Designing a minibinder for a putative pterin-4-alpha-carbinolamine dehydratase

The target is a putative pterin-4-alpha-carbinolamine dehydratase from Cyanophyceae.

Target sequence: MSNLLTEIEIQEQAKLINGWTIELDKLILIRKFNDFIQAIDFVNKLVEPSEAIEHHPDIEISYNRVRICLTTHDAGGLTQKDFDLARSISKIS

Starting binder sequence: SERERLAAEYLREAEEELAAGGSSPEAREAREKLKKLEKSKGSFSKPREFDFSFPRGFRIRISYDPDQSGESVLFYAVLLVLRIALRLR

Computed backbone of the complex, before any changes:
Amino acid sequence: MSNLLTEIEIQEQAKLINGWTIELDKLILIRKFNDFIQAIDFVNKLVEPSEAIEHHPDIEISYNRVRICLTTHDAGGLTQKDFDLARSISKIS
Amino acid sequence: SERERLAAEYLREAEEELAAGGSSPEAREAREKLKKLEKSKGSFSKPREFDFSFPRGFRIRISYDPDQSGESVLFYAVLLVLRIALRLR
């Protein structure tokens, strides 16, 4: 069961994930790669953790730049699943 | 280049997997999107966006800029994204 996190819970969870920013109840990560192929390879690596957590990101790919946006649409904001997925994504090199 | 050769090899493998994917709704949708993309070949002279929605809310947008990459790299990227449909089923 995923419930909206409070502002305090969000601040505490954000300390555990470096590189992510919070914008309008969304977690944003921007990664840059050497070329388009490496960016796509990274996106393909997101499939397994997203399936394991049963939570899936919104992804934008612009050549070598990947923008990952996490939010829980049905809850209208950030839940624990957003942060669980963010931590898993942060471990992908 | 070696990257372009690998891209062409992955394109062929992805096309074969999509063709062999059979009856799954995801594979059929991916094949239909590939056919539409191929019909538009040669017409991507301006920036464009391609949106893909997969089961369970997996959503991917590709922002294509012809000044940064050619159409063959775009087709390869789209096919790799569409190949995700086979990994979900």
């Amino acid at each position: 069961m995923s419930n909206l996190l409070t502002e305090i819970e969000i601040q505490e969870q954000a300390k555990l994930i470096n590189g992510w920013t919070i914008e309008l109840d969304k977690l944003i990560l921007i990664r840059k790669f050497n070329d388009f192929i490496q960016a796509i390879d990274f996106v393909n690596k997101l499939v397994e953790p997203s399936e394991a957590i049963e939570h899936h990101p919104d992804i934008e790919i612009s050549y070598n730049r990947v923008r990952i946006c996490l939010t829980t649409h049905d809850a209208g904001g950030l839940t624990q699943k957003d942060f669980d997925l963010a931590r898993s994504i942060s471990k992908i090199s | 280049s070696e990257r372009e050769r690998l891209a062409a090899e992955y394109l062929r493998e992805a096309e074969e997997e999509l063709a062999a994917g059979g009856s799954s709704p995801e594979a059929r949708e991916a094949r239909e999107k590939l056919k539409k993309l191929e019909k538009s070949k040669g017409s991507f002279s301006k920036p464009r966006e391609f949106d893909f929605s997969f089961p369970r809310g997996f959503r991917i947008r590709i922002s294509y800029d012809p000044d940064q990459s050619g159409e063959s790299v775009l087709f390869y990227a789209v096919l790799l994204v569409l190949r995700i449909a086979l990994r979900l089923r």

All structures and binding outcomes here are computed predictions, with no experiments behind them.

The first design makes three replacements, R56L, S63D and R87E, in the starting binder, our initial reference. Predicted affinity goes down sharply. In the reference, binder Arg56 forms a salt bridge with target Glu51, binder Ser63 pairs its backbone with target Ile61, and binder Arg87 hydrogen bonds to target Asn44. The variant cannot be placed reliably on the target. Removing two positive charges and adding two negative ones may suit this partly acidic surface poorly, but no single replacement can be blamed, and none is kept.

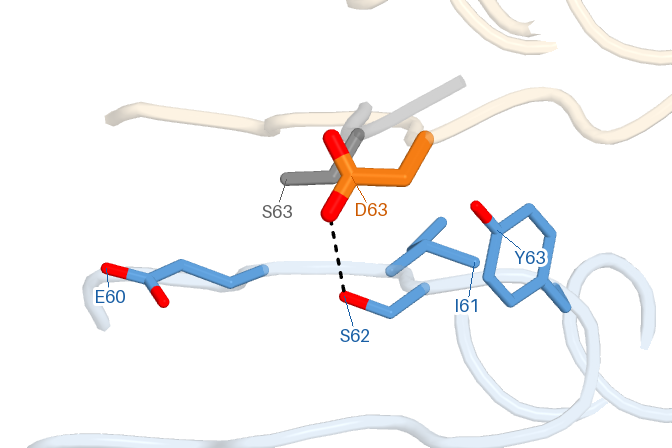
Binder replacement S63D beside target Glu60, Ile61, Ser62 and Tyr63, with the old side chain in gray, the new one in orange and target residues in blue. In every panel, a dashed line is a polar contact in that particular model; the text counts only contacts that most of the models share.

Next the binder is modified through Q68M, and its modelled affinity holds steady. Gln68, in a binder loop, rests against target Tyr63. Methionine only grazes that ring, while binder Tyr76 picks up a contact with target Phe36. A greasier side chain seems to offer no advantage here, so Gln68 stays.

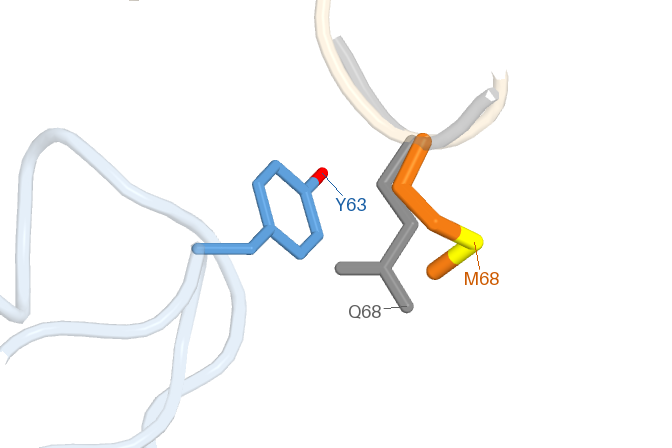
Binder replacement Q68M beside target Tyr63.

In terms of binding, S63T, Y76W and I84E together are predicted to make the binder inferior to the reference. Ser63 lies on the binder strand that pairs with the target. Tyr76 and Ile84, on the binder's third helix, lean on target Ile37 and Val47 respectively. No dependable bound structure emerges for the variant. Putting a charged glutamate against valine is a plausible cost, though the other replacements could contribute. All three are dropped.

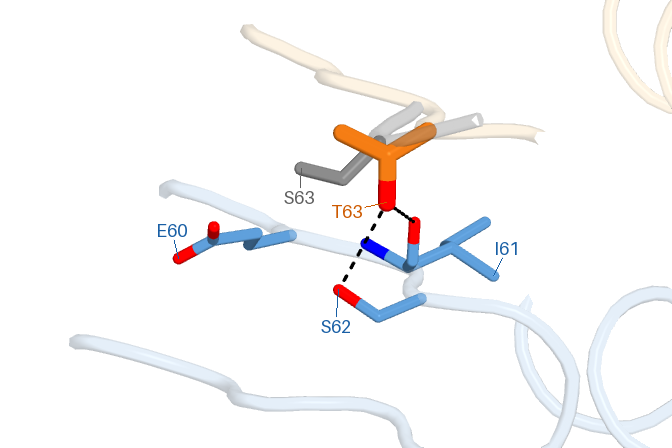
Binder replacement S63T beside target Glu60, Ile61 and Ser62.

Due to F58K, the predicted interaction is severely undermined. Phe58, on the binder's pairing strand, nestles among target Val47, Ser50, His56, Pro57 and Ile59. With lysine there, the binder finds no convincing placement. This lone replacement suggests that the largely nonpolar pocket is a poor home for a charge, and the reference stands.

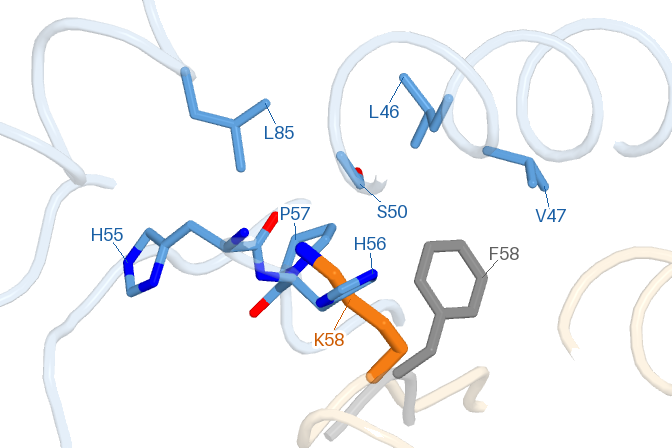
Binder replacement F58K, laid onto the earlier design's pose, with target Leu46, Val47, Ser50, His55, His56, Pro57 and Leu85.

The next design combines F58M, V73D and R87A. The computed verdict is a gain. Binder Met58 keeps the pocket contacts with target Val47, His56 and Pro57 but gives up Ser50 and Ile59. On the binder's third helix, Asp73 lies against target Phe36 as valine did, while Ala87 loses the hydrogen bond to target Asn44 and hardly reaches Val47.

Elsewhere, binder Arg59 adds a backbone hydrogen bond to target Pro57, and binder Tyr76 and Leu88 gain contacts with target Phe36 and Val47 respectively. Binder Arg3 loses its salt bridge to target Asp35. A flexible methionine may let the strands pair more fully, but the credit belongs to the group. This design becomes the reference.

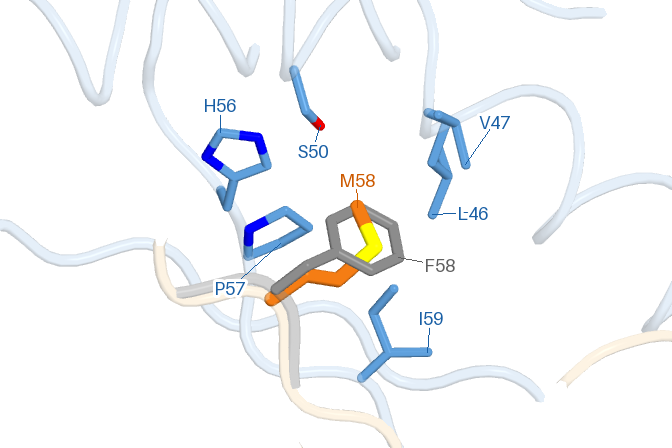
Binder replacement F58M among target Leu46, Val47, Ser50, His56, Pro57 and Ile59.

Given R83K, predicted binding drops. Arg83, on the binder's third helix, only brushes target Asn44, and the shorter lysine makes no lasting contact. Binder Ile62 also loses its contact with target Phe36, although binder Tyr10 and Ser69 settle against target Ile37 and Tyr63 respectively. These mixed shifts do not clearly explain the decline. Arg83 is retained.

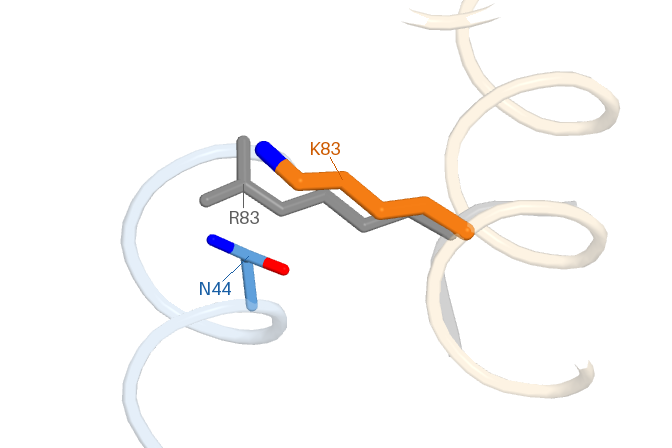
Binder replacement R83K beside target Asn44.

Predicted affinity for the design with L11I and S69N goes up. Position 11, in the binder's first helix, has no persistent contact with the target before or after. In the binder loop, Ser69 skims target Tyr63, and Asn69 skims both Tyr63 and Phe36. So light a touch is thin evidence for a cause. Both replacements enter the reference.

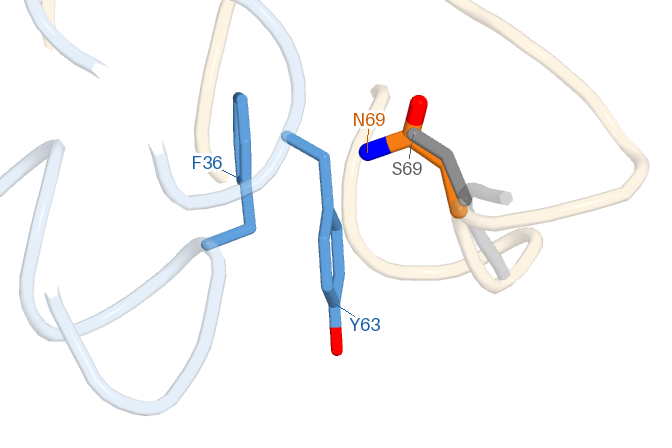
Binder replacement S69N beside target Phe36 and Tyr63.

When the binder is modified through Y76R, its expected affinity holds steady. Arginine on the third helix covers target Phe36 and Ile37 just as tyrosine does, presumably using its long carbon stem in place of the ring. An aromatic residue seems optional here, but with nothing gained, Tyr76 remains.

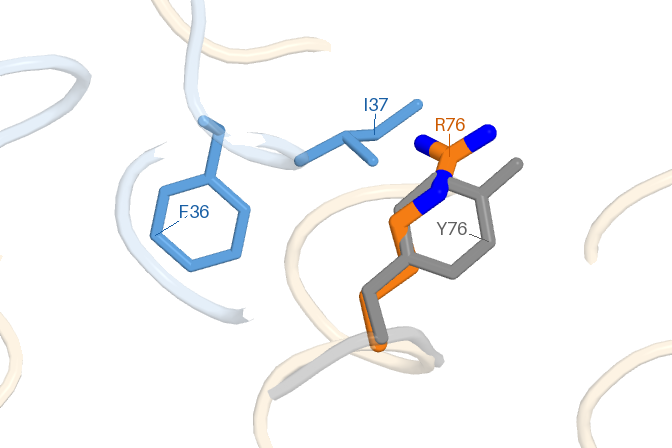
Binder replacement Y76R beside target Phe36 and Ile37.

As for Q68R, it leaves the binder on par with the reference in predicted binding. The loop arginine lies against target Tyr63, as glutamine does. With methionine also neutral earlier, this position appears to accept long side chains of quite different chemistry. The reference is unchanged.

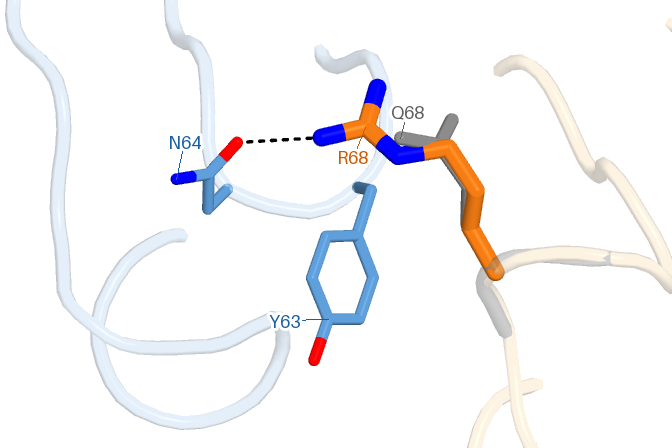
Binder replacement Q68R beside target Tyr63 and Asn64.

With G57Q, R59K and L88V, the modelled interaction is undermined. At the start of the binder's pairing strand, Gly57 sits lightly against target His56, Pro57 and Asp58, whereas glutamine reaches to target His73 and hydrogen bonds to Asp74. Binder Lys59 keeps the backbone pairing with target Ile59 but loses arginine's backbone bond to Pro57 and salt bridge to Asp58. On the binder's third helix, Val88 keeps leucine's contact with target Glu51 and adds His56.

Binder Arg56 also loses its backbone hydrogen bond to target His56, and binder Met58 comes away from target Pro57. This end of the strand seems to loosen more than the new contacts can make up for, and the design is set aside.

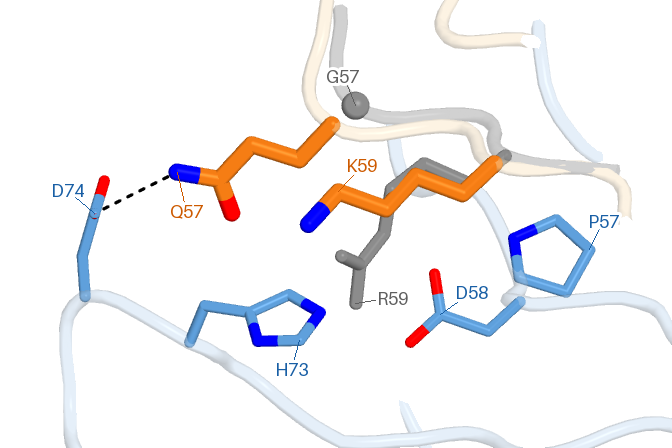
Binder replacements R59K and G57Q with target Pro57, Asp58, His73 and Asp74.

Another design brings together M58F, Q68R, Y76R and I84T. The predicted verdict is a loss. Binder Phe58 touches more of the pocket than methionine, adding target Leu46, Val47, Ser50 and Ile59, and both arginines preserve the contacts at their positions. Binder Thr84, smaller and more polar than isoleucine, nearly loses touch with target Val47. Each arginine was neutral alone, so suspicion falls on positions 58 and 84, without separating them. Evidently more pocket contacts do not guarantee a better design. Nothing is carried forward.

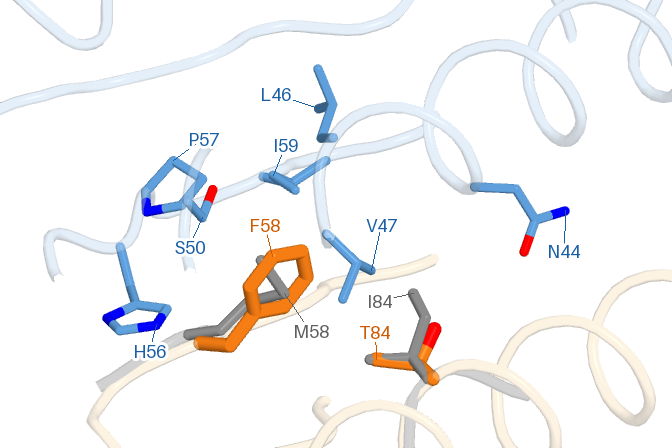
Binder replacements M58F and I84T with target Asn44, Leu46, Val47, Ser50, His56, Pro57 and Ile59.

Given K41R, computed binding to the target rises. Neither lysine nor arginine at this binder loop position keeps up any contact with the target. Elsewhere, binder Arg3 now rests on target Asp35 and binder Ile62 on target Ile61. The effect may be indirect, since no contact at the replaced residue explains it. Arg41 joins the reference.

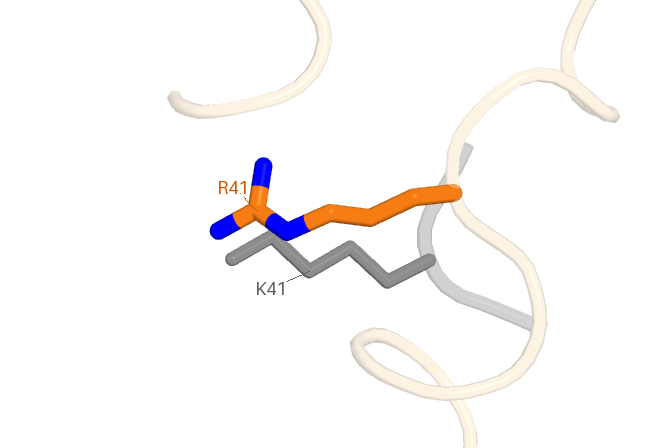
Binder replacement K41R, with no target residue close enough to be drawn.

For the design carrying A7L, R31L, L80A and V81A, predicted affinity goes up. In the binder's first helix, Ala7 touches target Ile37, but Leu7 does not hold that contact. In the third helix, Leu80 lies against target Ile40, Val43 and Asn44, while Ala80 only just reaches Ile40. Binder positions 31 and 81, in the second and third helices, do not engage the target in either form.

Binder Tyr76 gains target Ile40, and binder Ile84 gains target Asn44. Meanwhile binder Arg3 lets go of target Asp35, and binder Tyr10 of target Ile40. Smaller side chains may let the third helix settle differently, though the contacts alone do not account for the gain. All four replacements pass into the reference.

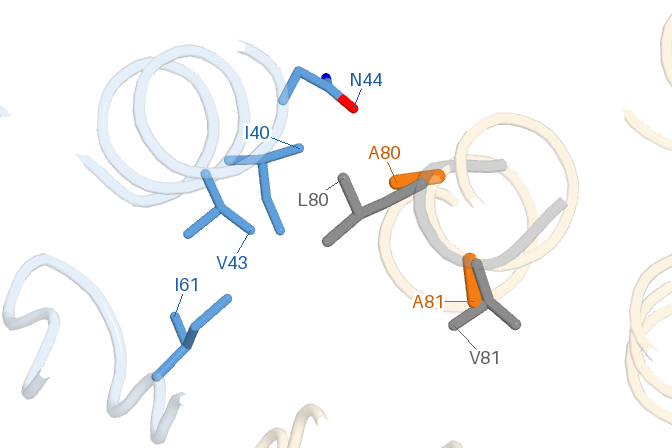
Binder replacements L80A and V81A with target Ile40, Val43, Asn44 and Ile61.

The binder is then altered through G57H, and its modelled affinity falls steeply. Histidine makes the same faint contacts as glycine with target His56, Pro57 and Asp58, but its neighbours suffer. Binder Met58 and Arg59 lose, respectively, their packing and backbone bond with target Pro57, and binder Ile60 loses target Ile61. The design containing G57Q lost the same Pro57 contacts, suggesting that the strand needs glycine's small size or backbone freedom here. Gly57 stays.

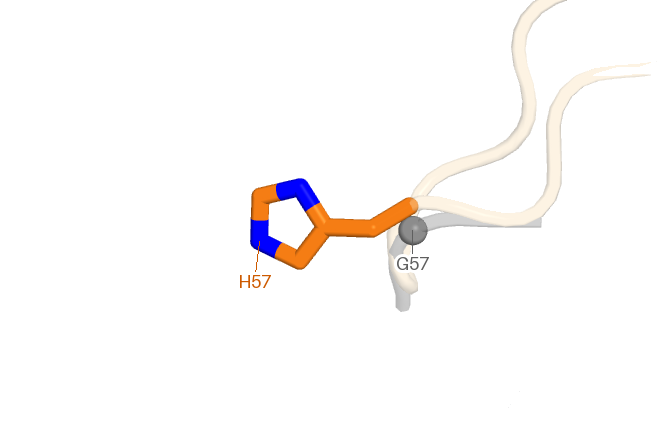
Close-up of binder replacement G57H, with no target residues drawn.

In terms of binding, I62A is expected to make the binder inferior to the reference. Ile62 projects from the binder's pairing strand onto target Phe36 and Ile61, while alanine retains only a glancing contact with Ile61. Shortening the side chain probably leaves a gap over this hydrophobic patch, so isoleucine is kept.

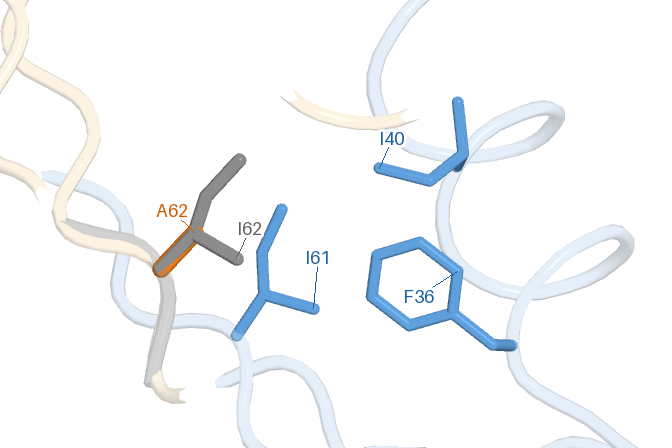
Binder replacement I62A beside target Phe36, Ile40 and Ile61.

Due to Y64F, the predicted interaction is reinforced. Tyr64, on the binder's pairing strand, has no stable target contact, whereas phenylalanine sits against target Phe36. Binder Asn69 also closes onto target Tyr63. Removing the hydroxyl probably lets the ring enter nonpolar surroundings without burying a polar group. The replacement is kept.

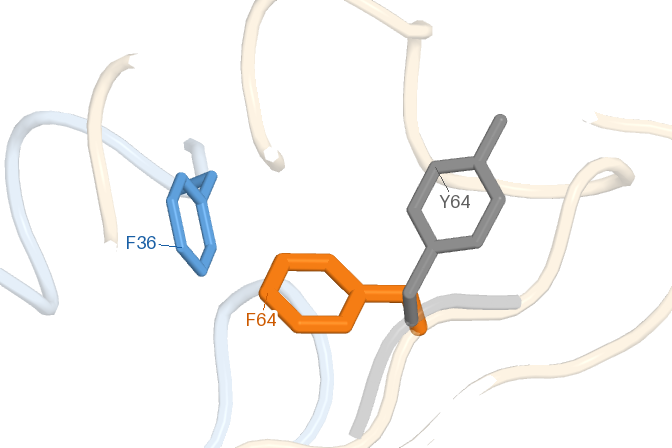
Binder replacement Y64F beside target Phe36.

That design is the best overall, and it is predicted to bind far better than the start. It carries A7L, L11I, R31L, K41R, F58M, Y64F, S69N, V73D, L80A, V81A and R87A.

Final binder sequence: SERERLLAEYIREAEEELAAGGSSPEAREALEKLKKLEKSRGSFSKPREFDFSFPRGMRIRISFDPDQNGESDLFYAVLAALRIALALR

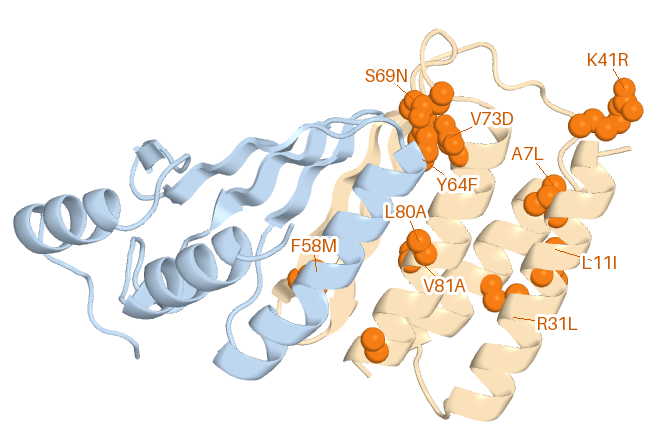
The final complex, with the target in pale blue, the binder in pale orange and side chains that differ from the start as orange spheres.

Against this target, the predictions favor a binder strand whose residues 59, 61 and 63 pair through their backbones along target Pro57, Ile59 and Ile61. Glycine is preferred at binder position 57, and binder Arg56 and Arg61 supply positive charges opposite target Glu51 and Glu60. Nonpolar side chains anchor the strand: binder Met58 in the pocket by target Val47, His56 and Pro57, binder Ile60 over target Ile59 and Ile61, and binder Ile62 and Phe64 against target Phe36.

The binder's third helix completes the modelled interface, with Tyr76 on target Ile37 and Ile40, and Ile84 and Leu88 around target Val47. Binder positions 68 and 76 can accept arginine, and position 80 need not be large. The predictions argue against lysine at binder position 58, a bulky residue at 57, alanine at 62 and lysine for Arg83. Less firmly, because those replacements came in groups, they also discourage polar residues at 84 and added negative charge along the pairing strand.